Scientist: The target is a DUF3168 domain-containing protein from Lactobacillaceae, possibly a single domain of it: MTLSEWYEDAQAQLTADGLNPVFVQPDVKSTLPLVFVNVHVDSDMSSKTGTLSSVGQQVDIYDSIDTPPAEWEDFVRKVKWSLSKVTRWQSLTASNSIDTSMGDSTPLRRCMLIITLEGDY

The starting minibinder is: SKREKLRKLLQKALKELDEFEKTKKNLSKDEREKIIIDIFDRALDPIIKDPYFKKEFDAFRERLIKLQN

Computed backbone of the complex, before any changes:
């Protein structure tokens, strides 16, 4: 699966699951919650024993700070499950934070997912 | 050991999946999805991070996808 195919499949799957994917930097007028399919970072995992290529795809999940924590956690779980249907991945890491960079002083719930994709790209 | 704990989580998830397959016909699509996401998050999400369980994870994920449809 090429990275271009992954982006197309990710958009289709997230949309079908009703999760509001966006592929450009959101702003203060963006509808929340949303799933920002962000940048990817290619890594060459060449080591003493061999060469392994991987892609670290960043996906940012945002919602209002006013969203109850249980609803926030449910949305994050839905996004993880939806993305698991797109393709196999080697690993996934998640980092939760409060983001204040979008608009004046308005805090947002943020979960940054880093998805390690292995294979053809 | 960490892997022994993960194997026990997998065994528990397989048992939950077996019971779910027996009862799914009495559930709506939305009810099935909620159970699938809960099983995925609790048991399989921790397993995905250990490549030792790659085959078992992939097989279990495919069963969950089939049950969602």

Colleague: All structures and binding changes here are computational predictions, not laboratory measurements.

Scientist: The first mutant makes Ile48Leu and Arg61Gln in the binder. Ile48, in helix 2, rests against target Trp89, and Arg61, in helix 3, hydrogen-bonds to the backbone of target Ser84. What happens?

Colleague: A large predicted loss, so the starting design remains the template, the best design so far. The mutant cannot be placed reliably on the target. The shorter glutamine may fail to reach Ser84, though either replacement could be responsible.

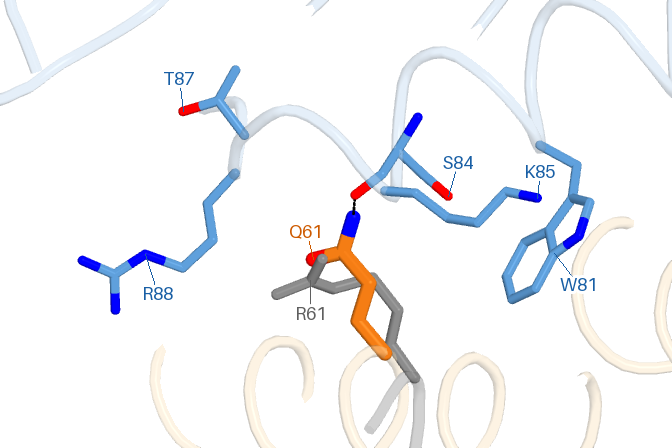
Binder Arg61Gln, with the old side chain gray and the new one orange, near target Ser84 and Arg88 in blue. The close-ups each come from a single predicted structure, whose polar contacts are dashed; the discussion ignores those that don't recur across predictions.

Scientist: What about Ile48Leu, again beside target Trp89, with Gln68Glu? In helix 3, Gln68 lies against target Trp81 and hydrogen-bonds to both it and Lys85.

Colleague: Predicted binding falls sharply, and no dependable arrangement emerges. Glutamate lacks glutamine's hydrogen-bond donor, which might matter here, but the leucine shared by both mutants is equally suspect.

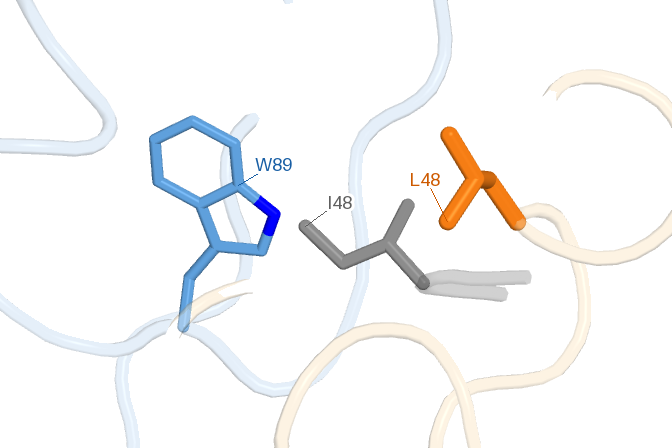
Binder Ile48Leu beside target Trp89, with the mutant overlaid on the template's pose.

Scientist: Next come Asp41Met and Arg61Val. Asp41, in helix 2, touches target Arg77, while Arg61 has that bond to target Ser84.

Colleague: This is also a large predicted loss, with the binder's position uncertain. Methionine removes a negative charge near an arginine, and valine's side chain cannot hydrogen-bond, so both are plausible causes.

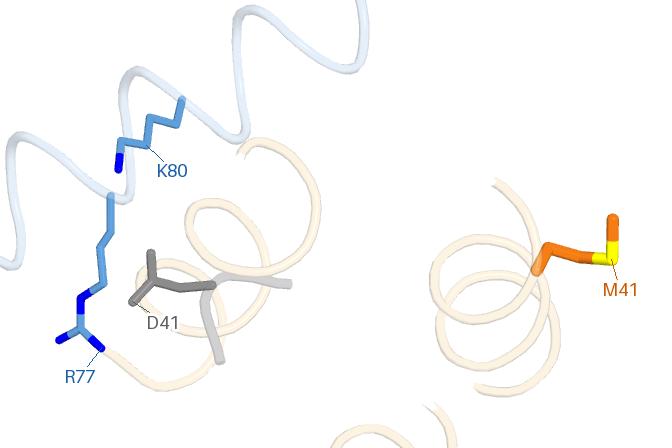
Binder Asp41Met near target Arg77 and Lys80, with the mutant overlaid on the template's pose.

Scientist: How about Glu62Asp and Leu64Ala, both in helix 3? Glu62 has no consistent partner, and Leu64 leans on target Trp81.

Colleague: They bring a large predicted gain, and this mutant becomes the template. Asp62 forms a salt bridge with target Arg88, and Ala64 still touches Trp81. Binder Lys54 also gains a salt bridge with target Glu118 and a hydrogen bond to the backbone of target Trp89. Perhaps the smaller side chains let the helix settle better, but neither can be credited alone.

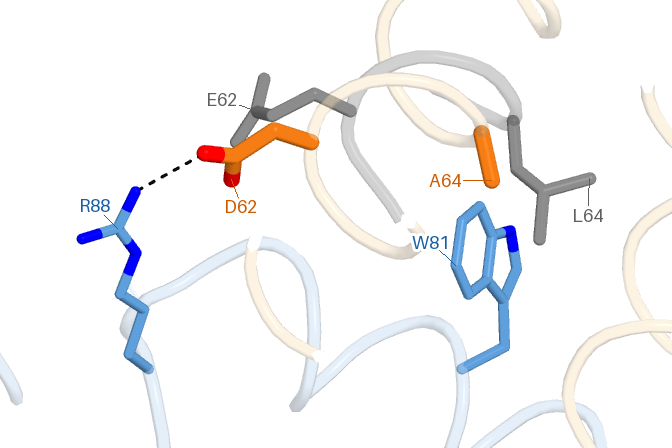
Binder Leu64Ala and Glu62Asp with target Trp81 and Arg88.

Scientist: On that template, consider Asp45Thr and Asp58Asn. Asp45, in helix 2, makes no lasting target contact, and Asp58, in helix 3, sits against target Arg88.

Colleague: The result is a predicted gain, and both replacements join the template. Thr45 has no regular partner either. Asn58 keeps the Arg88 contact and hydrogen-bonds to the target's Trp89 backbone, while binder Lys54 gives up its bond there. Binder Phe40, Leu44 and Ile47 pick up contacts with target Trp89, Lys80 and Gln90, respectively. A neutral amide, able to donate a hydrogen bond, may suit this backbone better than a carboxylate, although Thr45 could contribute.

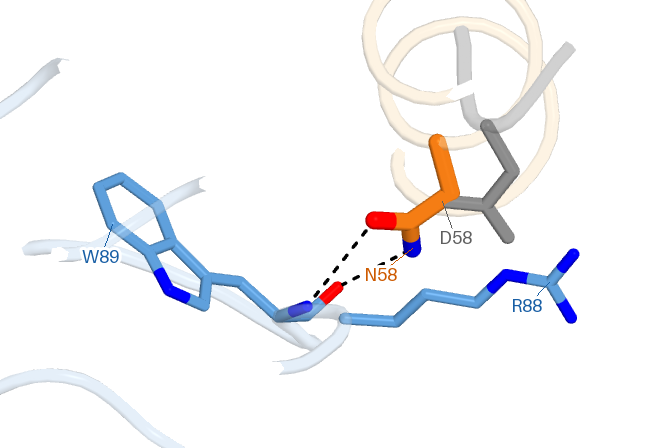
Binder Asp58Asn beside target Arg88 and Trp89.

Scientist: Suppose Asn58Asp and Asp62Glu restore two original residues. Asn58 engages target Arg88 and the Trp89 backbone, and Asp62 pairs with Arg88.

Colleague: The predicted loss is large, and the template stands. Glu62 keeps the salt bridge, but Asp58 touches Arg88 without making the backbone bond. Binder Ile47 also leaves target Gln90 and Ser91. This supports a role for the amide, without excluding an effect of side-chain length at 62.

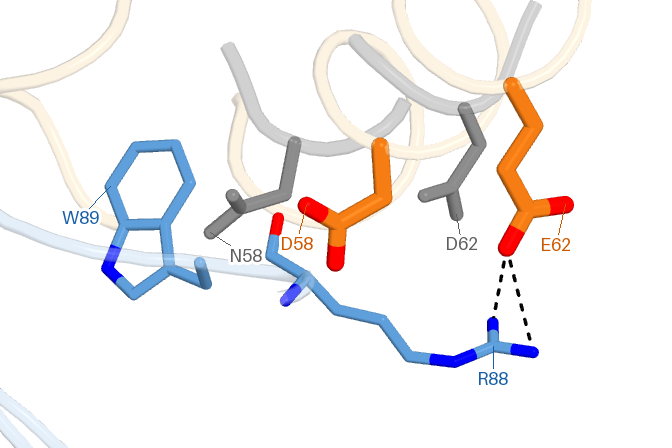
Binder Asn58Asp and Asp62Glu with target Arg88 and Trp89.

Scientist: And if Asn58Asp, at the same backbone bond, comes with Ile36Leu? Ile36, in helix 2, lies against target Trp81.

Colleague: That gives a steep predicted loss. Leu36 still meets Trp81, whereas Asp58 lacks the backbone bond and sits near the negative charge of target Glu118. Binder Ile47 and Pro51 lose their hold on the target strand around Ser91. The missing bond and charge repulsion are likely contributors.

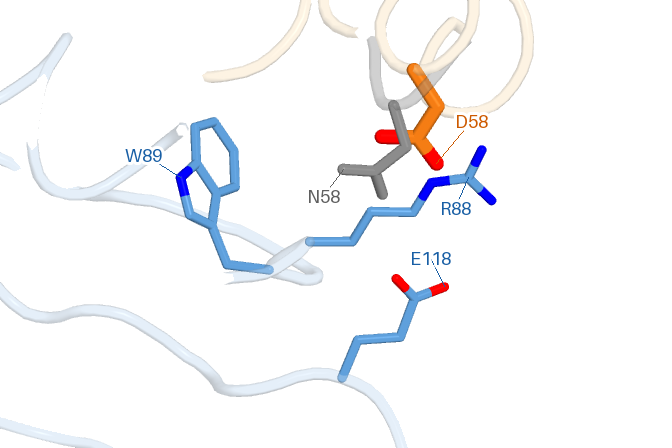
Binder Asn58Asp near target Arg88, Trp89 and Glu118.

Scientist: What do Leu44Glu and Pro51Leu do? Leu44, in helix 2, contacts target Lys80 and Leu92, and Pro51, in the following loop, contacts target Ser91.

Colleague: Binding is predicted to weaken greatly. Glu44 only grazes target Lys80, Trp89 and Leu92, Leu51 meets target Gln90, and binder Ile47 loses its strand contacts. Despite the nearby lysine, position 44 probably needs nonpolar bulk, though changing the proline may also disturb the loop.

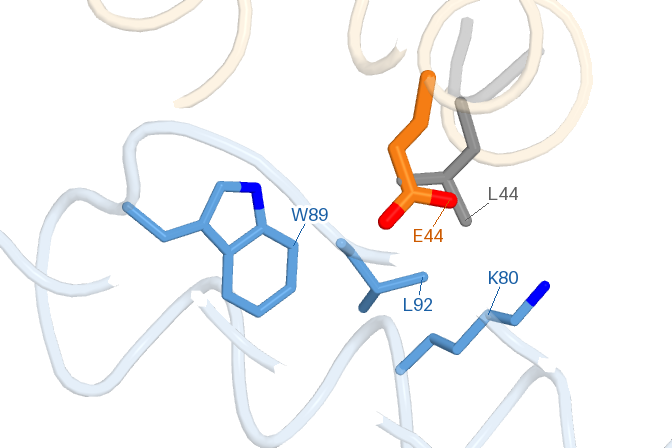
Binder Leu44Glu among target Lys80, Trp89 and Leu92.

Scientist: Take Glu33Asp with Phe57Tyr. Glu33, in helix 2, is close to the similarly charged target Asp17, and Phe57, in helix 3, rests on target Trp89.

Colleague: A large predicted loss follows. Asp33 no longer stays near Asp17 and Tyr57 still touches Trp89, so the local contacts explain little. Elsewhere, binder Phe40 loses Trp89 and Ile47 leaves the target strand, which could mean the added hydroxyl upsets the packing.

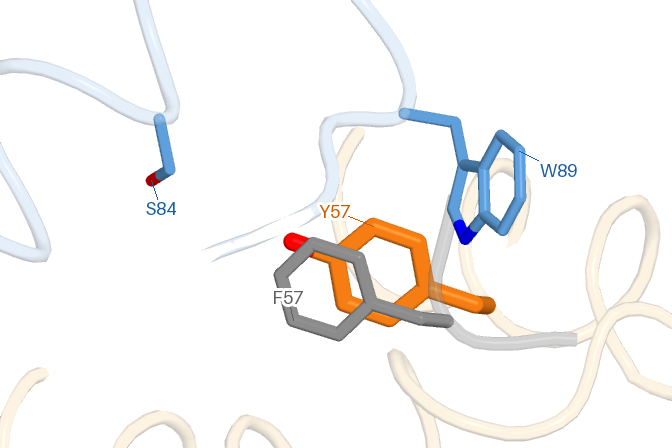
Binder Phe57Tyr beside target Ser84 and Trp89.

Scientist: How does Phe40Leu fare with Asp62Gln? Phe40, in helix 2, nestles among target Lys80, Trp81, Ser84 and Trp89, while Asp62 bridges to target Arg88.

Colleague: The pair suffers a heavy predicted loss and has no trustworthy placement. Leucine may not fill the ring's space between the tryptophans, and neutral glutamine cannot form the salt bridge.

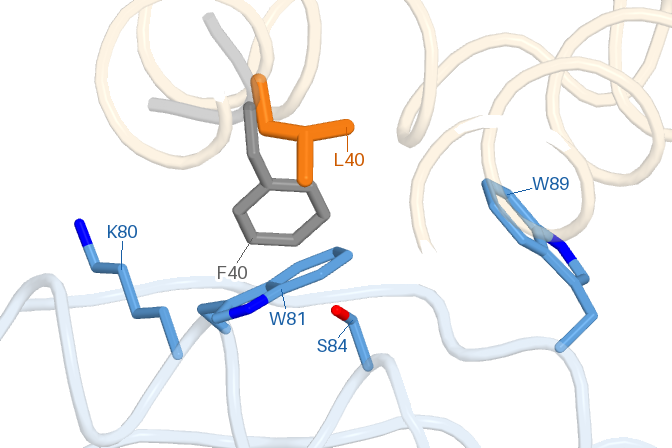
Binder Phe40Leu among target Lys80, Trp81, Ser84 and Trp89.

Scientist: Then Phe40Met, in the same niche, with Leu44Gln, where leucine contacts target Lys80 and Leu92?

Colleague: Again the predicted loss is large. Met40 retains only target Trp81, Gln44 touches target Trp89 in place of the leucine's partners, and binder Ile47 and Pro51 come off the strand. A flexible chain and a polar amide seem poor substitutes for this broad hydrophobic surface.

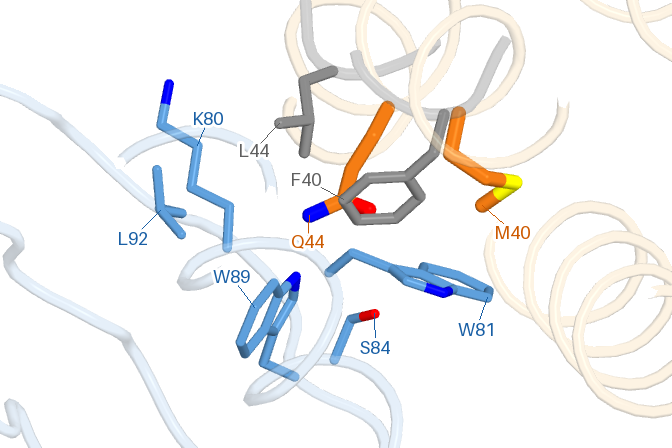
Binder Phe40Met and Leu44Gln with target Lys80, Trp81, Trp89 and Leu92.

Scientist: Glu33Arg reverses the charge near target Asp17, and Asp62Ser changes the partner of target Arg88. What comes of them together?

Colleague: Modelled binding drops a long way, leaving no reliable contacts to inspect. Arginine could in principle attract Asp17, but any benefit may be outweighed by removing the salt bridge at 62.

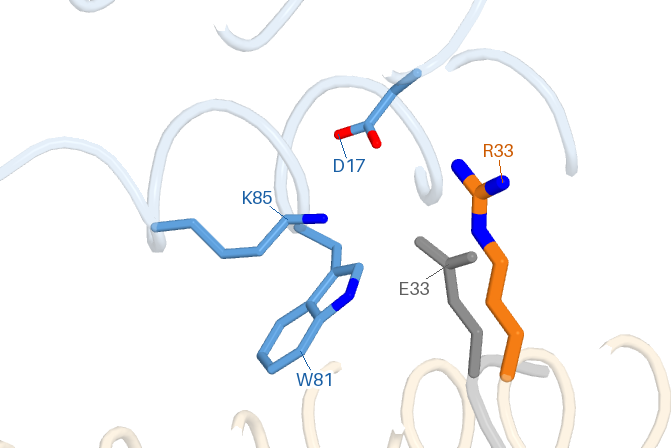
Binder Glu33Arg near target Asp17, Trp81 and Lys85.

Scientist: What of Ile37Gln with Asn58Asp? Ile37, in helix 2, lies against target Arg77 and Trp81, and Asn58 bonds to the target's Trp89 backbone.

Colleague: They produce a large predicted loss and an unresolved binding position. Glutamine may cover Trp81 poorly, but Asp58 appears in other losing mutants, so the cost at 37 is unclear.

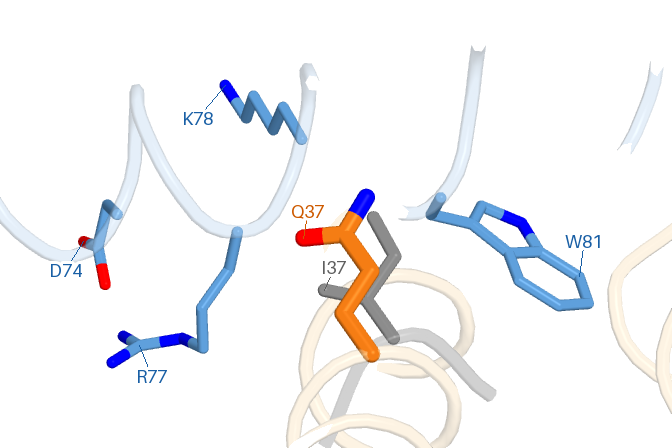
Binder Ile37Gln near target Arg77, Lys78 and Trp81.

Scientist: Now Leu44Pro and Ile48Leu. In this template both residues touch target Leu92, and Leu44 also meets target Lys80.

Colleague: The prediction is a major loss. Pro44 makes no consistent contact, Leu48 shifts to target Trp89, and binder Ile47 loses the strand. Proline lacks the backbone hydrogen that helices use for bonding, so it probably distorts helix 2 as well as removing packing.

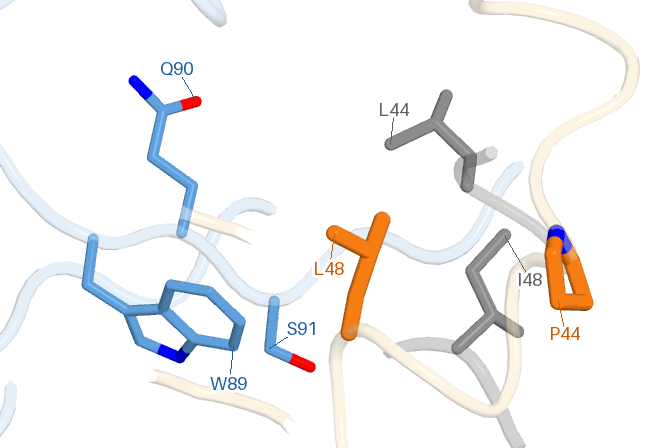
Binder Ile48Leu and Leu44Pro near target Trp89, Gln90 and Ser91, with the template overlaid on the mutant's pose.

Scientist: What happens with Phe40Arg and Asn58Glu? Phe40 sits among target Lys80, Trp81, Ser84 and Trp89, and Asn58 meets target Arg88 and the Trp89 backbone.

Colleague: There is a large predicted loss, and the binder finds no convincing position. Arginine puts a positive charge into an aromatic niche beside target Lys80, and glutamate cannot donate a hydrogen bond as the amide does. Either could account for the result.

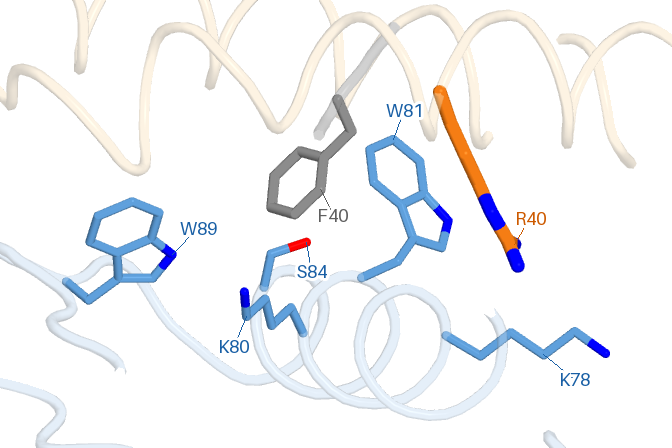
Binder Phe40Arg among target Lys80, Trp81, Ser84 and Trp89.

Scientist: And Asp38Ala with Asp62Glu? Asp38, in helix 2, only brushes target Arg77, while Asp62 pairs with target Arg88.

Colleague: This mutant shows a large predicted loss, and its placement is doubtful. Asp38 may offer useful electrostatic attraction despite its light contact, or the longer acid at 62 may fit less well.

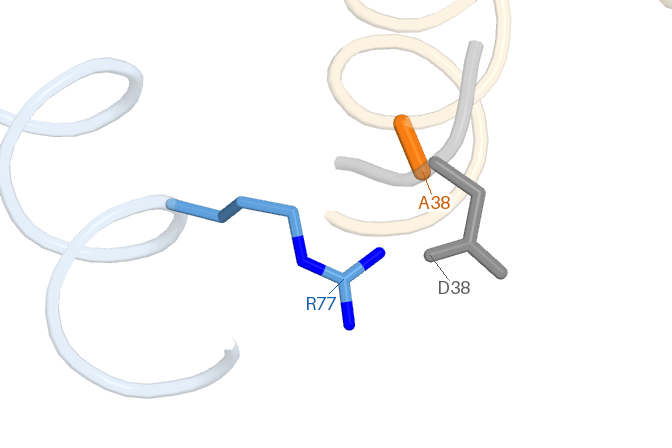
Binder Asp38Ala near target Arg77, with the mutant overlaid on the template's pose.

Scientist: Which design comes out best?

Colleague: The fifth mutant, which carries Asp45Thr, Asp58Asn, Glu62Asp and Leu64Ala. It shows a large predicted gain over the start, with a confidently modelled interface. Its sequence is: SKREKLRKLLQKALKELDEFEKTKKNLSKDEREKIIIDIFDRALTPIIKDPYFKKEFNAFRDRAIKLQN

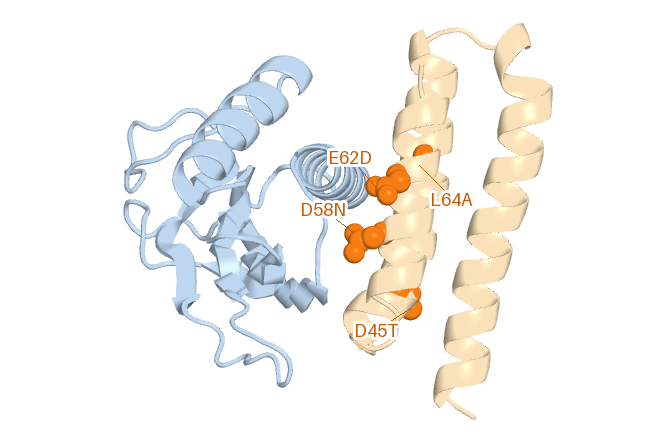
The final complex, with the target pale blue, the binder pale orange and the side chains that differ from the start as orange spheres.

Scientist: So what does this target want from a binder?

Colleague: The predictions favor a nonpolar face on helix 2, with Phe40 touching both target Trp81 and Trp89. Binder Ile36 and Ile37 cover Trp81, while Leu44, Ile47, Ile48 and the loop's Pro51 meet the target strand from Gln90 to Leu92. From helix 3, Phe57 rests on target Trp89, and the small Ala64, Ile65 and Gln68 line Trp81.

They also favor closely matched polar groups on helix 3: a neutral amide at 58 for the target's Trp89 backbone, a short acid at 62 for target Arg88, lysine at 54 for target Glu118, and arginine at 61 for the target's Ser84 backbone. They argue against removing the ring at 40, polar residues or proline at 44, leucine at 48, acids at 58, and longer or neutral side chains at 62. Because every mutant pairs two replacements, each of these preferences remains an inference.